# Editing a minibinder against a family 2 glycosyltransferase

The target is a glycosyltransferase family 2 protein from *Faecalibacterium prausnitzii*.

Target sequence: MVYIVVPIFNTEKYLEQCLKSIHKQTYQNWKCLLVNDGSTDGCSQICETFANGDSRYVYIYEENKGLSAARNKGIECAIDFSGGGA

Starting binder: QIIWKEIPLPEMPKGFLAGRTENGNIIIVAPPSPEIIEWWENITPEDIEKLAKELDKIIEEYRQ

The predicted pose of the binder on its target:
């Protein structure tokens, strides 16, 4: 399985197209972790829309701690999913 | 049971990181950007398998 970590902060300009490009992949065995680092633009709505439409998107919101922290949170969650195997 | 490496691959988009778990899963970090969108639009299942093989080679060399 491929775990895709998308750290997000005020990227509404690119976020929807990025998630659409991931959804269009011919490789189907993926899970996408959307880690919103407290965006103040439309990113939260975009994340909710994709996560509600396809269970392969997992939405994670946190208050802004920096994109390095958001990346690390996404990696930790991906490791937990792969280790659990269930 | 989890082995994670930050492996910046050459010619990859800015902010892109890739790693492999001990049980053979792939983790890709891909922030939203025009370069990452282009990368996803062009990637195939064969490219995923190639990435996995490159990660295995890099991890093997690093463990030596």
């Amino acid at each position: 399985m491929v775990y895709i970590v998308v750290p997000i902060f005020n990227t509404e300009k690119y976020l929807e197209q990025c998630l659409k490009s991931i959804h269009k992949q011919t490789y189907q065995n993926w899970k996408c972790l959307l880690v919103n680092d407290g965006s103040t633009d439309g990113c939260s709505q975009i994340c909710e829309t994709f996560a509600n439409g396809d269970s392969r998107y997992v939405y994670i919101y946190e208050e802004n701690k920096g994109l390095s922290a958001a990346r690390n949170k996404g990696i930790e969650c991906a490791i937990d999913f792969s280790g659990g195997g269930a | 049971q989890i082995i994670w490496k930050e492996i910046p691959l050459p010619e990859m988009p800015k902010g892109f990181l890739a790693g492999r778990t001990e049980n053979g899963n792939i983790i890709i970090v891909a922030p939203p950007s025009p370069e990452i969108i282009e990368w996803w639009e062009n990637i195939t299942p064969e490219d995923i398998e190639k990435l996995a093989k490159e990660l295995d080679k890099i991890i093997e060399e690093y463990r030596q």

All structures and binding outcomes here are computed predictions, and none has been measured.

## Mutant 1

Binder Val29, on the second strand, rests against target Pro7, Arg71 and Ile75, and the nearby loop's Pro31 also meets Pro7. With Val29→Trp and Pro31→Leu, would predicted binding get stronger?

Result: No, it would weaken, so both edits are dropped. Trp29 trades target Ile75 for Val5, and Leu31 adds target Leu67. The larger side chains may fit poorly.

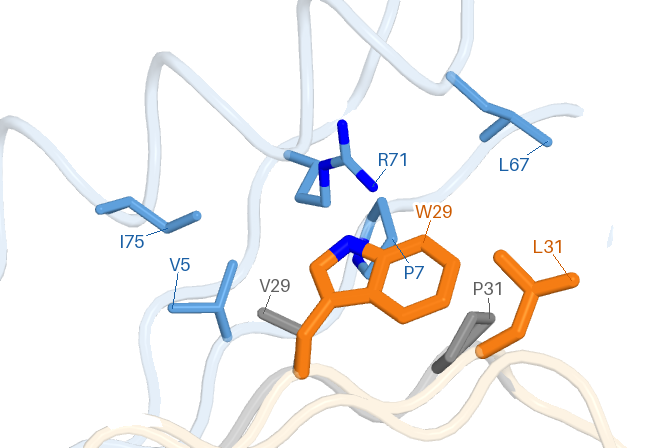
Val29→Trp and Pro31→Leu beside target Pro7, Leu67 and Arg71, with old side chains gray, new ones orange and target residues blue. Here and below, any dashes link polar atoms that lie close in one sampled model; only those that persist from model to model count as bonds in the text.

## Mutant 2

Binder loop residue Ser33 grazes target Tyr14, while the first helix's Glu38 has no lasting contact. Is the Ser33→Thr, Glu38→Lys mutant predicted to bind worse than the running best?

Result: No, they're comparable, and the starting design stays. Neither new residue engages the target, which probably explains the tie.

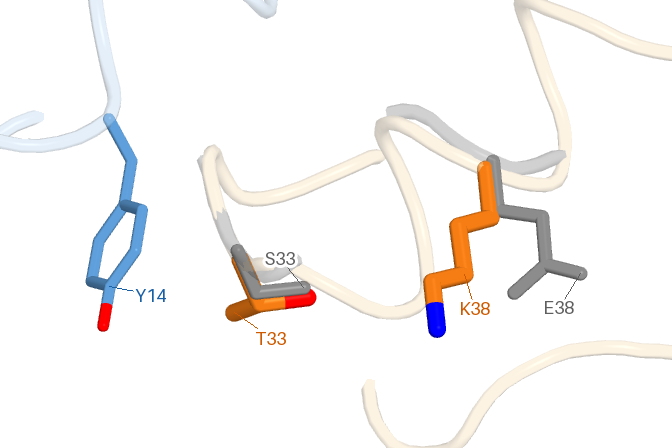
Ser33→Thr and Glu38→Lys with target Tyr14.

## Mutant 3

On the binder's second strand, Ile27 touches target Ala78, while Ile28 touches target Val2 and pairs with the backbone of Tyr3 and Val5. Is the Ile27→Arg, Ile28→Gln mutant predicted to be the better binder?

Result: No, it is predicted far worse and is discarded. No reliable bound arrangement emerges. Polar side chains probably suit these hydrophobic surfaces badly.

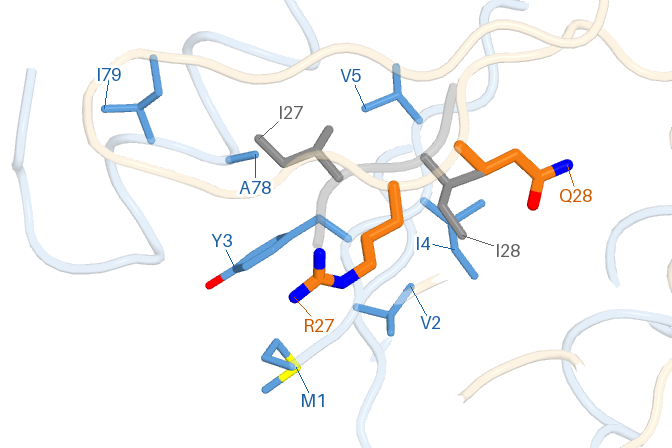
Ile27→Arg and Ile28→Gln with target Val2, Tyr3 and Ala78.

## Mutant 4

Binder Ile2 and Trp4 cover target Ile79 and Ile75. Binder Pro32 nestles among target Val6, Thr11, Tyr14, Leu15 and Cys18, and binder Pro45 meets target Thr26 and Tyr27. In the model, do Ile2→Trp, Trp4→Ile, Pro32→Leu and Pro45→His tighten or loosen the complex?

Result: Neither appreciably, so none is kept. Leu32 loses target Tyr14 and His45 loses target Thr26, but the surviving hydrophobic packing apparently suffices.

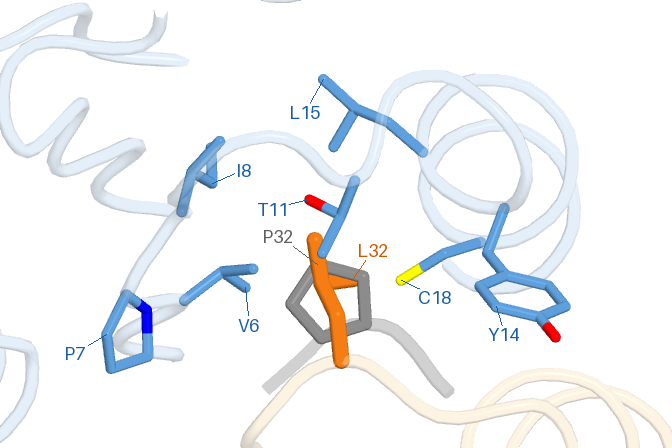
Pro32→Leu among target Val6, Thr11, Leu15 and Cys18.

## Mutant 5

Binder Leu17 leans on target Arg71, while binder Gln1 is free. Binder Glu41 brushes target Gln17 and Ser21, and binder Ile43 brushes target Gln25. Would Gln1→Asn, Leu17→Ile, Glu41→Tyr and Ile43→Ser strengthen predicted binding?

Result: No, it would stay about the same, and the running best stands. Ile17 keeps the arginine contact, and Tyr41 settles against target Ser21, seemingly adding little.

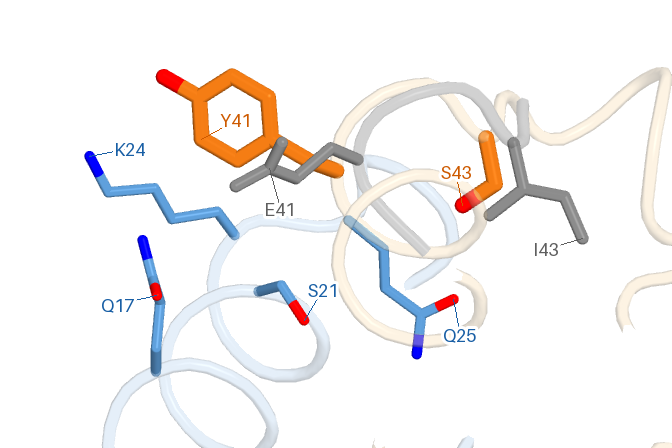
Glu41→Tyr and Ile43→Ser near target Ser21 and Gln25.

## Mutant 6

In the binder's opening loop, Ile2 touches target Ile79 and Glu6 forms a salt bridge with target Arg71. Is the Ile2→Val, Glu6→Tyr mutant expected to bind worse than the running best?

Result: No, they're comparable, and neither edit is adopted. Val2 holds its contact, while Tyr6 lies against target Ile75, perhaps offsetting the lost salt bridge.

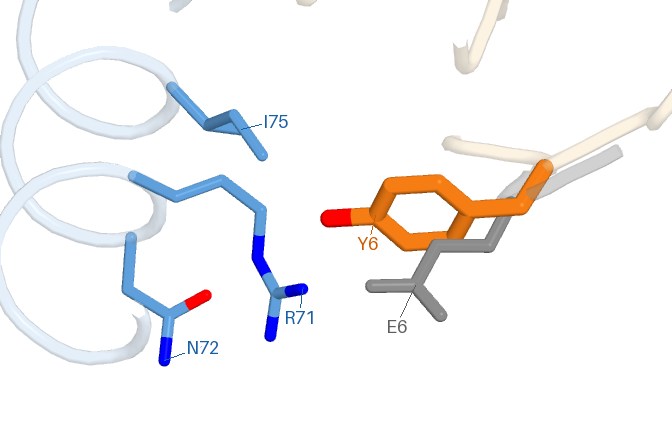
Glu6→Tyr with target Arg71 and Ile75.

## Mutant 7

Binder Ile2 contacts target Ile79, whereas binder Phe16 and Gly19 have no stable target partner. Is the Ile2→Leu, Phe16→Leu, Gly19→Ser mutant predicted to be the better binder?

Result: Yes, predicted better, and it becomes the running best. Leu2 only skims target Ile75 and Ile79, and the other two remain unengaged, so the contacts don't explain the gain.

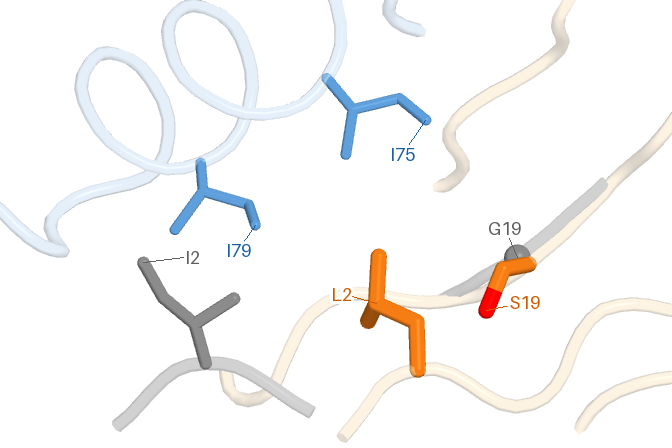
Ile2→Leu and Gly19→Ser with target Ile75 and Ile79, the old binder overlaid on the new pose.

## Mutant 8

Binder Asn25 hydrogen-bonds to target Met1's backbone, binder Ile28 covers target Val2, and binder Glu41 is peripheral. In the model, do Asn25→Gln, Ile28→Glu and Glu41→Ala tighten or loosen the complex?

Result: They loosen it and are dropped. Gln25 loses Met1. Glu28 preserves the strand pairing but puts a charge against hydrophobic Val2, a plausible cost.

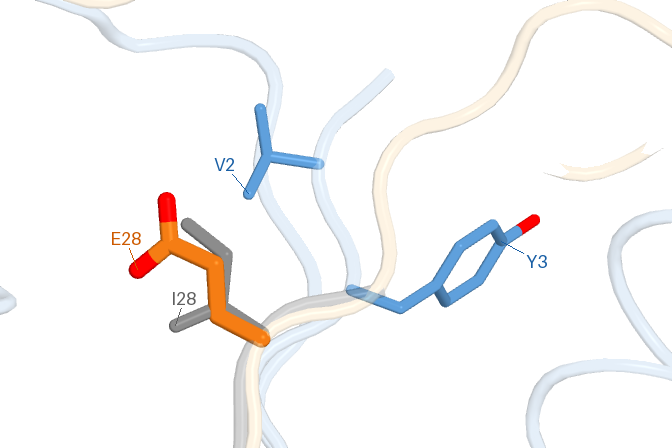
Ile28→Glu beside target Val2 and Tyr3.

## Mutant 9

Binder Asn25 bonds to target Met1, binder Val29 meets target Pro7, Arg71 and Ile75, and binder Glu41 grazes target Ser21. With Asn25→Gln, Val29→Ile and Glu41→Pro, would predicted binding get stronger?

Result: No, it would hardly move, so the running best stays. Gln25 loses the hydrogen bond, Ile29 adds target Val5, and Pro41 meets target Ser21 and Lys24. Tolerance of Gln25 here points toward Glu28 as mutant 8's problem.

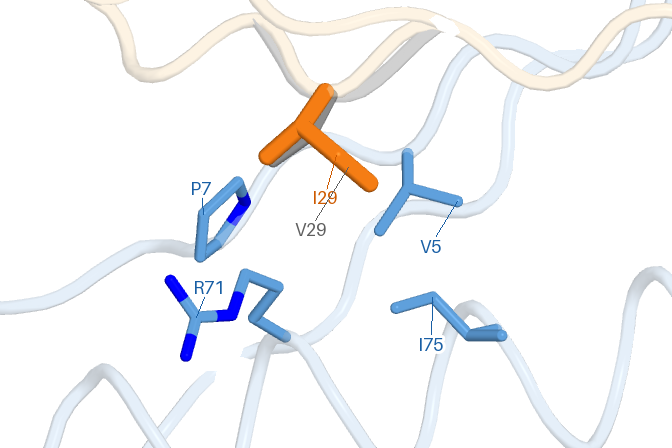
Val29→Ile among target Val5, Pro7, Arg71 and Ile75.

## Mutant 10

Binder Ala30 pairs with target Val5's backbone, and the second helix's Ile48 touches target Tyr27. Binder Leu2 and Ser33 make only glancing contacts. Is the Leu2→Met, Ala30→Ser, Ser33→Gly, Ile48→Ser mutant predicted to bind worse than the running best?

Result: Yes, worse, and it is set aside. Ser30 keeps the pairing and Met2 gains packing, but binder Ser48 and Pro45 both lose target Tyr27, which may account for the decline.

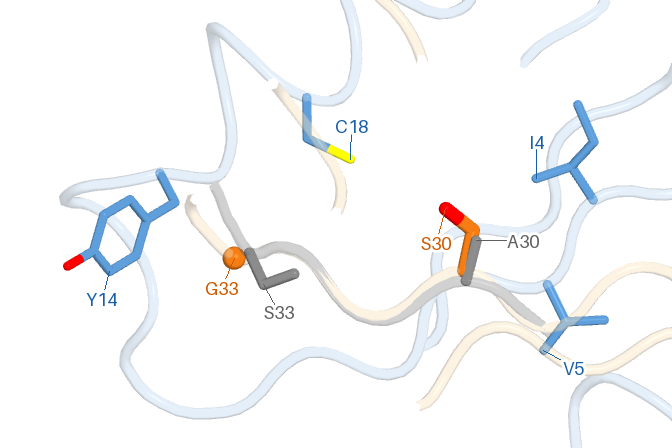
Ala30→Ser and Ser33→Gly with target Ile4, Val5 and Tyr14.

## Mutant 11

Binder Ile27, Ala30 and Ile48 meet target Ala78, Val5 and Tyr27, respectively. Is the Ile27→Pro, Ala30→Gly, Ile48→Val mutant predicted to be the better binder?

Result: No, predicted far worse, and nothing is kept. Pro27 loses Ala78, and binder Val29 and Pro31 leave target Pro7. Proline and glycine both favor strands poorly, so they may unsettle this one.

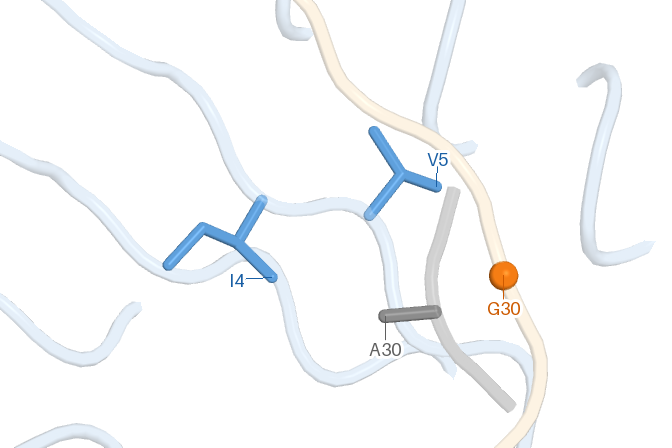
Ala30→Gly beside target Ile4 and Val5.

## Mutant 12

Binder Asn25 bonds to target Met1, Pro32 fills the pocket around target Leu15, and Pro45 sits by target Thr26 and Tyr27. In the model, do Asn25→Ile, Pro32→Ala and Pro45→Thr tighten or loosen the complex?

Result: They loosen it and are discarded. Ile25 and Thr45 make new hydrogen bonds, but Ala32 no longer reaches target Val6 or Thr11, suggesting an underfilled pocket.

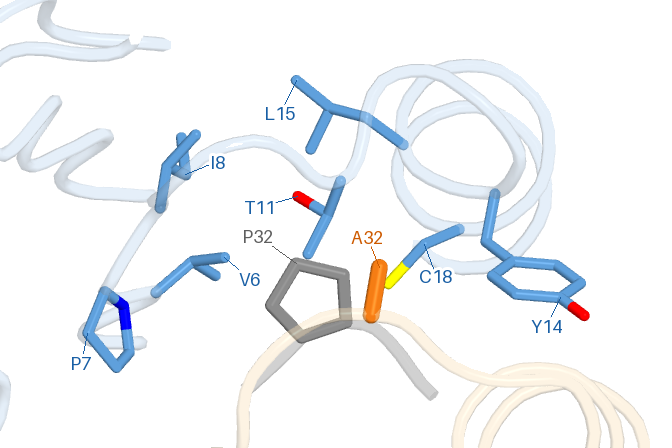
Pro32→Ala with target Val6, Thr11, Tyr14 and Leu15.

## Mutant 13

Binder Trp4 lies on target Ile75, while binder Lys5, Leu9 and first-strand Leu17 currently lack steady contacts. Would Trp4→Phe, Lys5→Phe, Leu9→Gly and Leu17→Glu strengthen predicted binding?

Result: Yes, it would get stronger, and all four carry forward. Phe4 retains Ile75, and Glu17 forms a salt bridge with target Arg71. That charge pairing is a plausible contributor, though no edit is tested alone.

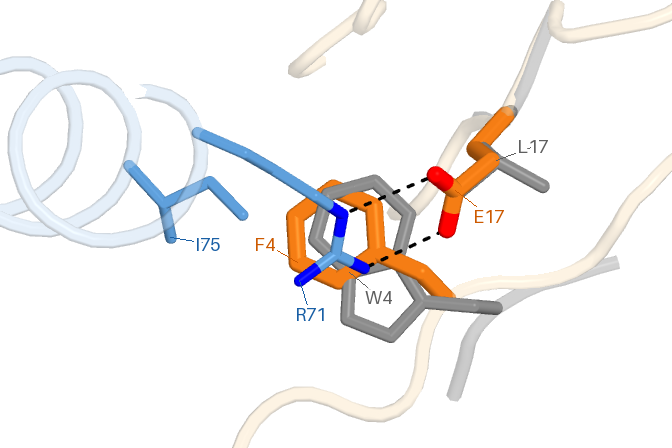
Trp4→Phe and Leu17→Glu with target Arg71 and Ile75.

## Mutant 14

Binder Pro32 occupies its pocket. On the binder's first helix, Trp40 covers target Ile4, Ser21 and Ile22, beside the lightly engaged Glu41. Is the Pro32→Tyr, Trp40→Arg, Glu41→Arg mutant expected to bind worse than the running best?

Result: Yes, worse, so it is dropped. Tyr32 moves out toward target Phe9 and Leu67, and Arg40 holds no contact. Vacating both hydrophobic sites probably hurts, although binder Trp39 partly fills in.

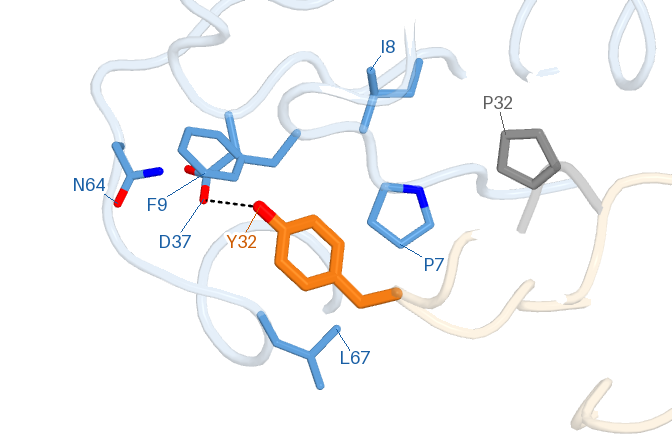
Pro32→Tyr with target Phe9, Asp37 and Leu67, the old binder overlaid on the new pose.

## Mutant 15

Binder Thr21, on the first strand, just reaches target Ser82, and binder Ala30 offers only backbone pairing with target Val5. Is the Thr21→Asp, Ala30→His mutant predicted to be the better binder?

Result: Yes, predicted far better, making it the running best. Asp21 hydrogen-bonds to Ser82, while His30 keeps the pairing and adds packing against target Ile4. Histidine may fill space that alanine, serine and glycine cannot, but either edit could drive the gain.

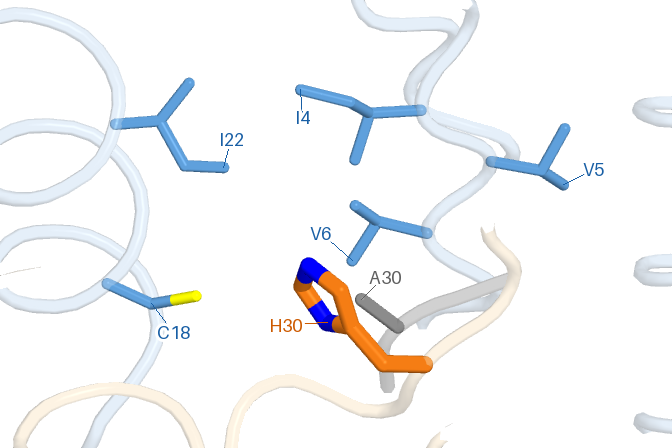
Ala30→His with target Ile4, Val5, Cys18 and Ile22.

## Mutant 16

Binder Asn23 and Asn25 bond to the target backbone at Ser82 and Met1. Binder Ile37 lies along target Tyr14, Gln17 and Cys18. In the model, do Asn23→Gln, Asn25→His and Ile37→Asn tighten or loosen the complex?

Result: Neither to any real degree, and the running best stands. New hydrogen bonds, including His25 to target Ser82 and Asn37 to target Tyr14's backbone, may balance those lost.

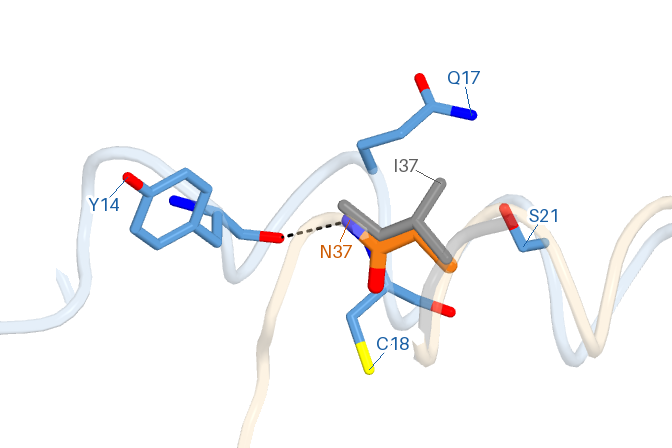
Ile37→Asn beside target Tyr14, Gln17 and Cys18.

## Mutant 17

Binder Glu17 pairs with target Arg71, and binder Ile26 touches target Val2 while bonding to the backbone of Met1 and Tyr3. With Glu17→Phe and Ile26→Phe, would predicted binding get stronger?

Result: No, it would weaken, and neither is kept. Phe26 preserves its contacts, but Phe17 has none, so the missing salt bridge is a likely cause.

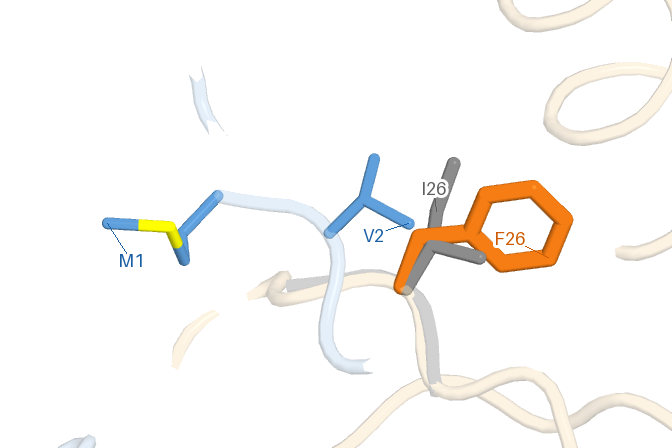
Ile26→Phe beside target Met1 and Val2.

## Mutant 18

Binder Ile26 rests on target Val2, and binder Pro32 on target Val6, Thr11, Leu15 and Cys18. Is the Ile26→Met, Pro32→Phe mutant predicted to bind worse than the running best?

Result: Yes, far worse, and it is discarded. Met26 keeps its contacts, but Phe32 trades target Val6 for Tyr14, and binder Val29 loses target Pro7. The ring may be too bulky for this pocket.

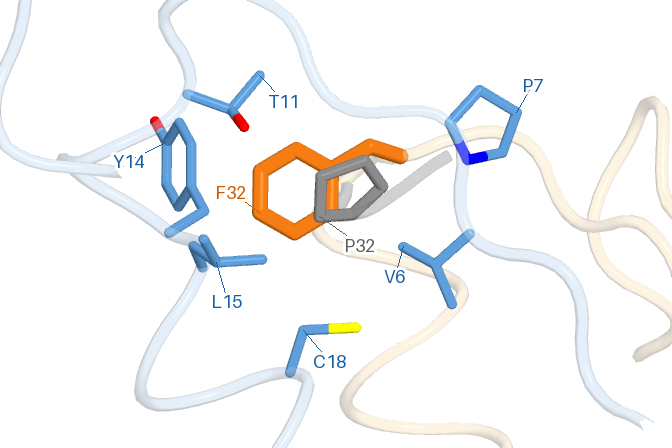
Pro32→Phe among target Val6, Tyr14, Leu15 and Cys18.

## The overall best

Mutant 15, which inherits the edits of mutants 7 and 13, is predicted to bind far better than the start, with a confidently modelled interface.

Final binder: QLIFFEIPGPEMPKGLEASRDENGNIIIVHPPSPEIIEWWENITPEDIEKLAKELDKIIEEYRQ

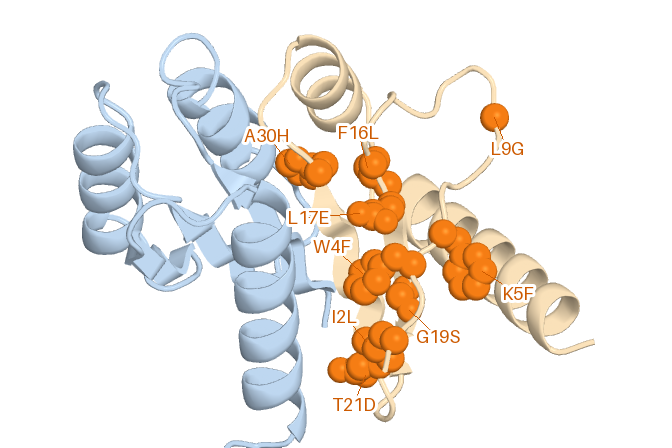
The final complex, with the target pale blue, the binder pale orange and side chains that differ from the start as orange spheres.

## What does this target want from a binder?

The predictions favor a binder strand, positions 25 to 30, paired with target Met1 through Val5. It does best with aliphatic side chains at 26 to 29 and histidine at 30, reaching target Ile4. Binder position 32 suits a medium hydrophobic residue, proline or leucine. Binder Trp40 covers target Ile4 and Ile22, hydrophobic residues at binder 2 and 4 cover target Ile79 and Ile75, and binder Pro45 meets target Tyr27. Acidic residues at binder 17 and 21 complement target Arg71 and Ser82.

Because edits came in groups, individual preferences remain inferences. The predictions argue against charges at binder 27 or 28, proline or glycine within that strand, tryptophan at 29, alanine or aromatic rings at 32, and polar replacements for binder Trp40 or Ile48.